Q: What is the target?

A: The sulfur carrier subunit of molybdopterin synthase from a Euryarchaeota archaeon, or one domain of it.

Q: The target sequence is: MAEQNARVSVSVVAFGPLKDEIAQNQIVILDNNSTIEHLIRILKIEKWLDQGLTVALNGNRCELSSMLEDGDEVALLPPVSGG

The starting antibody Fv is: VH: EVQLQESGPSLVKPSQTLSLTCSVTGDSVSRHMRSWIRKFPGNKLEYMGYIQLIGLTYYHPSLKSRISITRDTSKNQYYLQLNSVTTEDTATYYCARFPHDYWGQGTSVTVSS VL: DIVLTQSPATLSVTPGDSVSLSCRASQSVDYNLHWYQQKSHESPRLLIKYADERVSGIPSRFSGSGSGTDFTLSINSVETEDFGMYFCQQFYQIPWTFGGGTKLEIK

Where is the site?

A: It spans strands bearing the greasy V13, F15, I27 and I29 and the charged R7 and E73, plus an acidic loop, E69 to D72. Numbering is sequential along each chain. Binder residues carry VH or VL; the others are the target's. All structures and outcomes here are computed predictions, untested by experiment.

Q: VL Y50, in CDR-L2, lies against R7, S9 and I29 and hydrogen-bonds to R7, S9 and D70. Is predicted binding lower or higher after VL Y50V?

A: Much higher, making this the incumbent. Valine keeps the backbone bond to R7 and the packing on R7 and I29, but gives up S9 and D70. The ring may cost more in crowding than its hydrogen bonds repay.

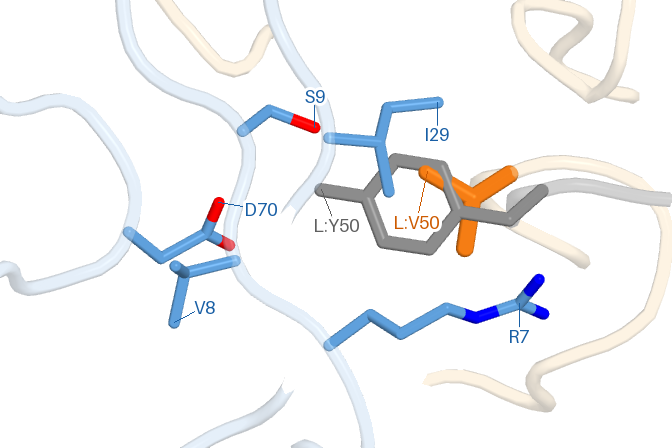
VL Y50V beside R7, S9, I29 and D70, with the old side chain gray, the new orange and the target blue. Here and below, any dashes link polar atoms that lie close in one sampled model; the discussion ignores those that don't recur across predictions.

Q: VH P99, in CDR-H3, rests on D70 and G71, and VL N32 on I29. Does VH P99D + VL N32L hurt or help predicted binding?

A: It hurts greatly, leaving no reliable pose. Aspartate may be repelled by D70, though the pairing obscures which change matters.

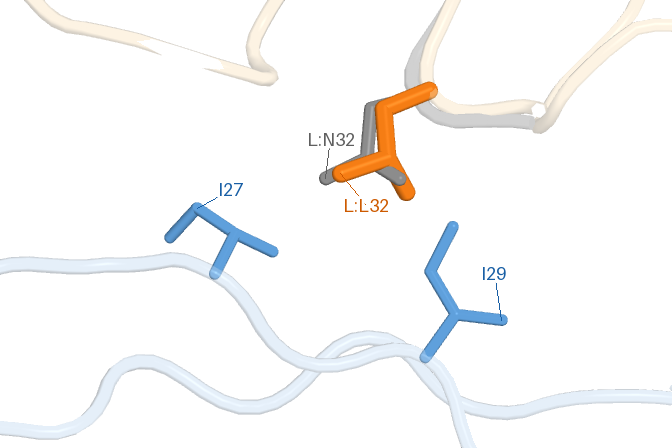
VL N32L near I27 and I29, overlaid on the earlier pose.

Q: VH I54, in CDR-H2, contacts V13 and F15; VL Y31, in CDR-L1, grazes R7 and I29. Should I expect better or worse binding if I order VH I54V + VL Y31D?

A: Better, and both changes carry forward. VL D31 forms a salt bridge with R7, plausibly the main gain, though it is not isolated. Valine keeps F15 and the backbone bond to E73 but leaves V13.

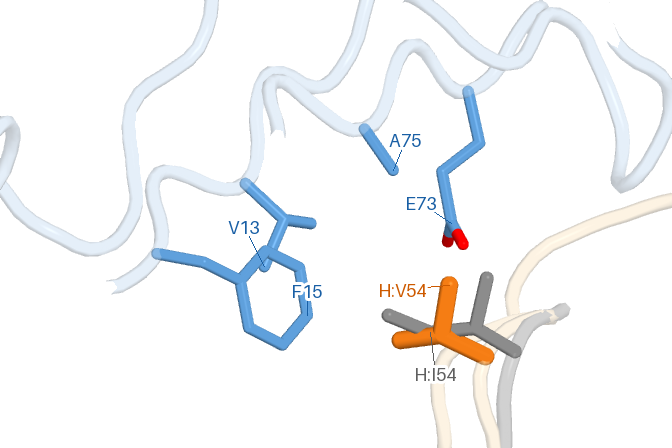
VH I54V beside V13, F15 and E73.

Q: VH R31, in CDR-H1, pairs with D72 and touches N58; VL D31 pairs with R7; VL V50 meets R7 and I29. Does VH R31K + VL D31K + VL V50Y gain or lose predicted affinity?

A: It loses a great deal. VH K31 misses D72, VL K31 puts positive charge beside R7, and tyrosine returns to S9 and D70. Lost salt bridges and crowding could all contribute.

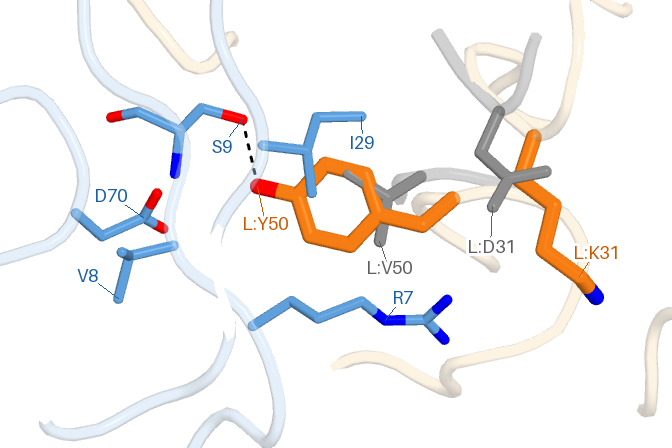
VL V50Y and VL D31K near R7, S9 and I29.

Q: VH H32 skims D70 and G71, VH Q52 hydrogen-bonds to N25, and VL E53 contacts N5, A6 and R7. Is modelled binding lower or higher after VH H32Y + VH Q52L + VL E53V?

A: Higher, giving a new incumbent. Tyrosine settles on G71, leucine on V13 and N25, and valine on N5, while VH Y50 takes over hydrogen bonding to N25. Covering more surface without stranding N25 probably helps, but the credit is shared.

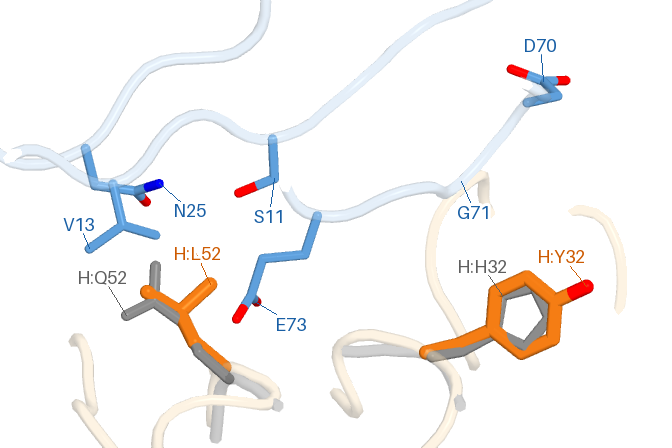
VH Q52L and VH H32Y near V13, N25 and G71.

Q: VH R31 holds N58 and D72, and VH L52 covers V13 and N25. Does VH R31K + VH L52F hurt or help computed binding?

A: It hurts considerably. Lysine makes no lasting contact, perhaps lacking arginine's reach. Phenylalanine adds E73 but may displace its neighbours: VH Y50 loses N25 and VH V54 loses F15.

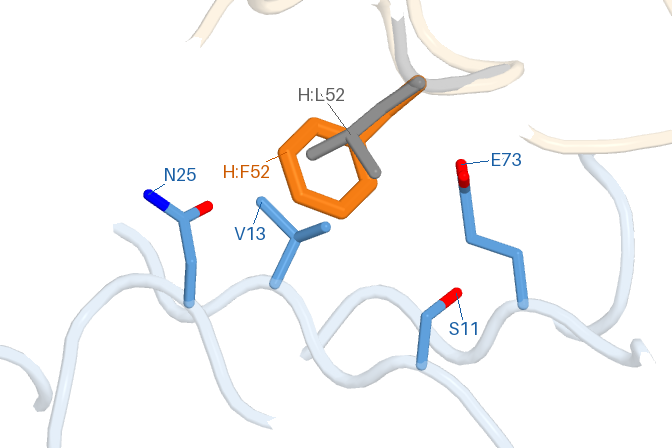
VH L52F beside V13, N25 and E73.

Q: VH L52 sits on V13 and N25, VL V50 on R7 and I29. Is VH L52Q + VL V50R expected to bind better or worse than the incumbent?

A: Far worse. Arginine bonds to S9 and pairs with D70, but may crowd the similarly charged R7. Glutamine bonds to N25 and uncovers V13, while CDR-H3 loses V10 and some G71 contact.

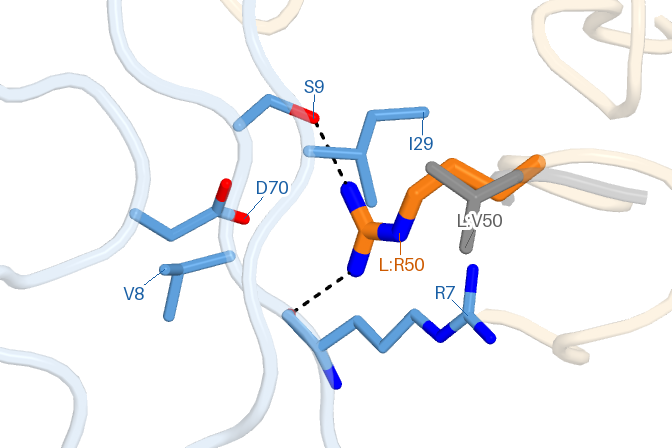
VL V50R among R7, S9 and D70.

Q: VH R31 grips N58 and D72, VH L53 touches N58 and E73, and VH P99 meets D70 and G71. Does VH R31H + VH L53Y + VH P99F gain or lose modelled affinity?

A: It loses heavily, and the pose is uncertain. Histidine is a poor substitute in a salt bridge, and the larger rings may not fit.

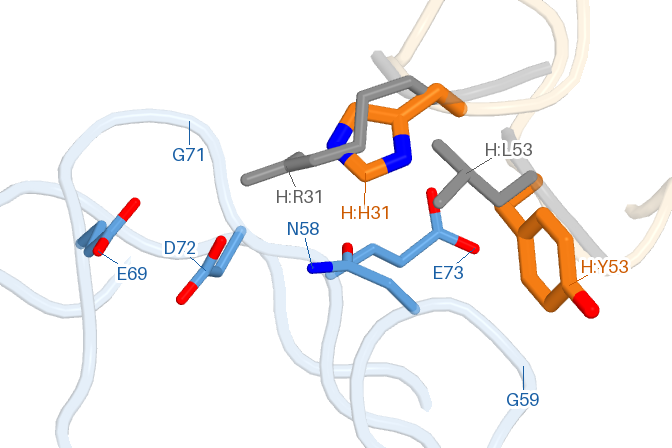
VH L53Y and VH R31H near N58, D72 and E73.

Q: VH Y32 covers G71; VH F98 lies across S9, V10, I27 and G71; VL S56 has no regular partner. Is predicted binding lower or higher after VH Y32H + VH F98Y + VL S56R?

A: Lower. Tyrosine bonds to S9 but leaves V10, histidine only brushes G71, and arginine only brushes E3. VH R31 also loses its bridge to D72. The new hydrogen bond apparently cannot offset these losses.

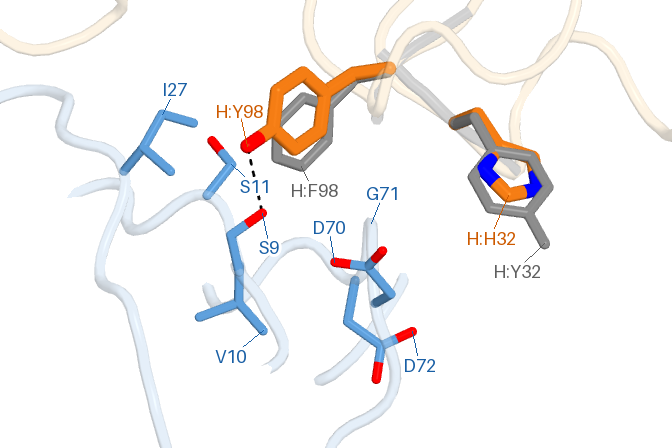
VH F98Y and VH Y32H near S9, V10 and G71.

Q: VL N32 leans on I29. Does VL N32S hurt or help predicted binding?

A: Neither, and the incumbent stays. Serine scarcely reaches I29, suggesting that this contact contributes little.

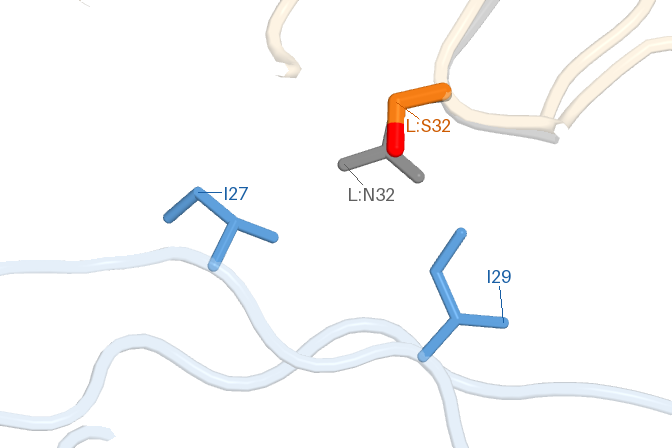
VL N32S beside I27 and I29.

Q: VH L52 touches V13 and N25, VH V54 touches V13, F15 and E73, and VL D31 pairs with R7. Would you expect VH L52R + VH V54M + VL D31H to bind better or worse?

A: Much worse. Arginine bonds to S11 and N25 and pairs with E73, but neither VH position now covers V13. Methionine drops the backbone bond to E73, and histidine abandons R7. These losses probably outweigh the new bonds.

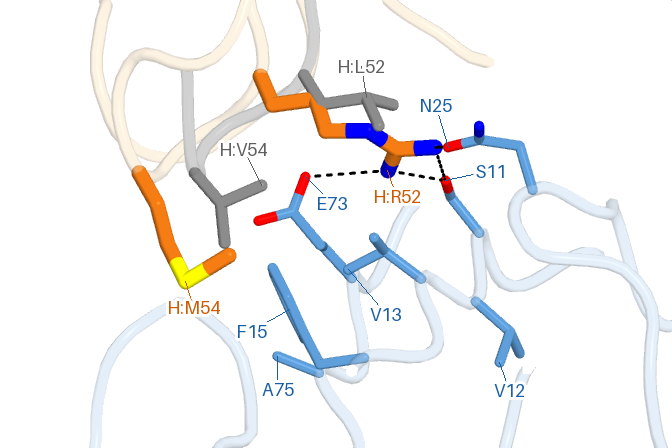
VH L52R and VH V54M near V13, F15 and E73.

Q: VH V54 rests on V13 and F15, VL D31 pairs with R7, and VL V50 meets R7 and I29. Does VH V54F + VL D31H + VL V50Y gain or lose computed affinity?

A: It loses substantially. Phenylalanine shifts to E73 and A75, and histidine touches R7 without a salt bridge. Tyrosine again reaches S9 and D70, so more contact need not mean a better fit.

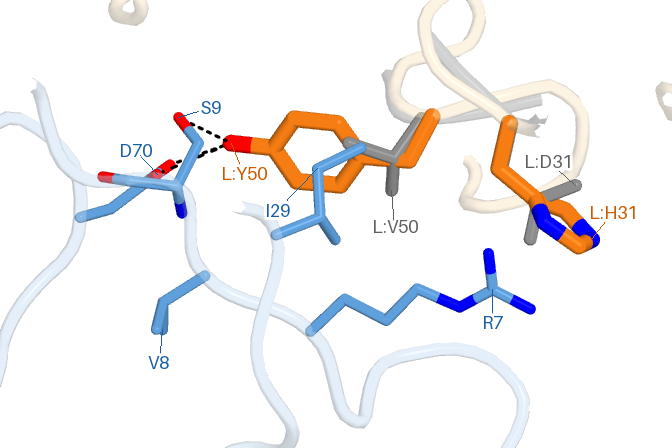
VL V50Y and VL D31H around R7, S9 and D70.

Q: VH L52 and VH V54 share V13, and VL V50 sits against R7 and I29. Is predicted binding lower or higher after VH L52Q + VH V54F + VL V50Y?

A: Far lower. Glutamine bonds to S11 and N25, while phenylalanine moves to G59 and A75, leaving V13 and F15. Tyrosine reaches D70, and VH P99 loses D70 and G71. The rings may be prying the interface apart.

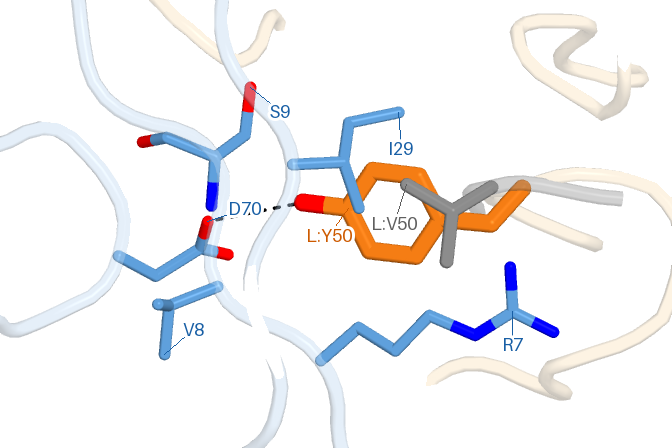
VL V50Y near S9, I29 and D70.

Q: VH Y50 bonds to N25, VL V53 touches N5, and VL R54 grazes A2. Does VH Y50L + VL V53D + VL R54L hurt or help modelled binding?

A: It hurts severely, with no dependable pose. Leucine cannot supply the hydroxyl for N25, but the cause remains unresolved.

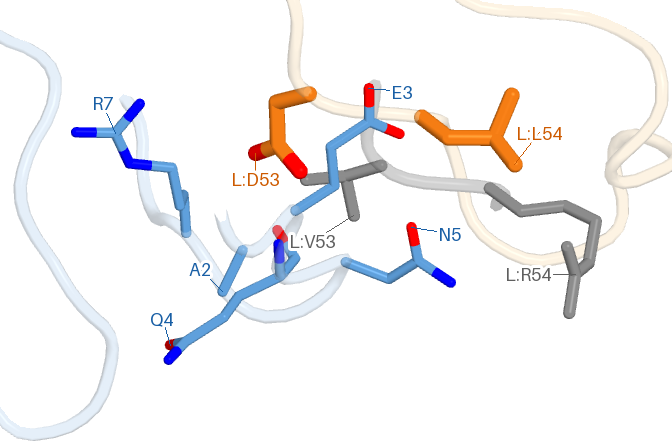
VL V53D and VL R54L near A2, N5 and R7.

Q: VH L52 covers V13 and N25, and VH F98 spans S9, V10, I27 and G71. Is VH L52R + VH F98S predicted to be a better or worse binder to order?

A: Far worse; no convincing pose emerges. Replacing both hydrophobic side chains with polar ones probably strips packing from V13 and I27.

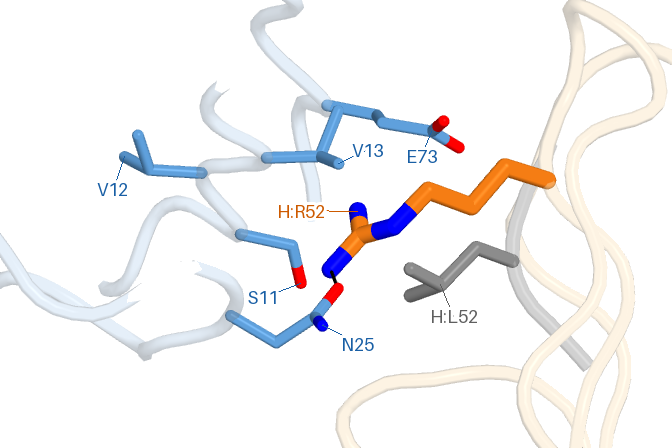
VH L52R near S11, V13 and E73.

Q: VH P99 rests on D70 and G71. Does VH P99D alone gain or lose predicted affinity?

A: It loses sharply, without a trustworthy pose. Repulsion from D70 is a likely reason, and proline may also shape CDR-H3. This change could by itself account for the earlier result alongside VL N32L.

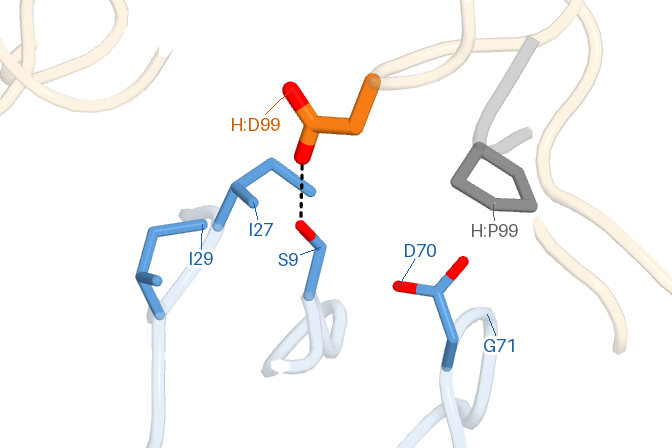
VH P99D beside D70 and G71.

Q: Which design is best overall?

A: The incumbent, carrying VH H32Y + Q52L + I54V and VL Y31D + Y50V + E53V. It has a confident pose and is predicted to bind far better than the start.

Its sequence is: VH: EVQLQESGPSLVKPSQTLSLTCSVTGDSVSRYMRSWIRKFPGNKLEYMGYILLVGLTYYHPSLKSRISITRDTSKNQYYLQLNSVTTEDTATYYCARFPHDYWGQGTSVTVSS VL: DIVLTQSPATLSVTPGDSVSLSCRASQSVDDNLHWYQQKSHESPRLLIKVADVRVSGIPSRFSGSGSGTDFTLSINSVETEDFGMYFCQQFYQIPWTFGGGTKLEIK

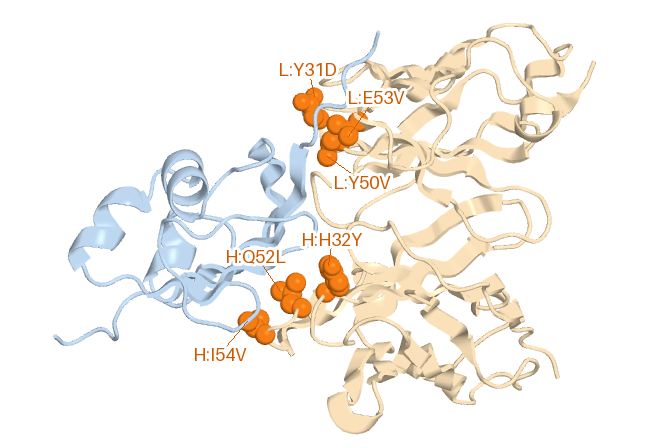
The whole final complex, target pale blue and binder pale orange, with changed side chains as orange spheres.

Q: What does this target want from a binder?

A: The predictions favor compact hydrophobic side chains: VL V50 against R7 and I29, and VH L52 and VH V54 over V13 and F15. They favor VH F98, VL F91 and VL W96 around I27, VH Y32 and VH P99 at G71, and VH Y50 bonding to N25. Opposite charges complete the interface: VL D31 and VL D52 for R7, VL K49 for D70, and VH R31 for D72. VL 32 tolerates serine.

The clearest things to avoid are tyrosine at VL 50 and aspartate at VH 99. Evidence from combined changes also argues against rings at VH 52 or VH 54, positive charge beside R7, and trading hydrophobic packing for extra polar bonds.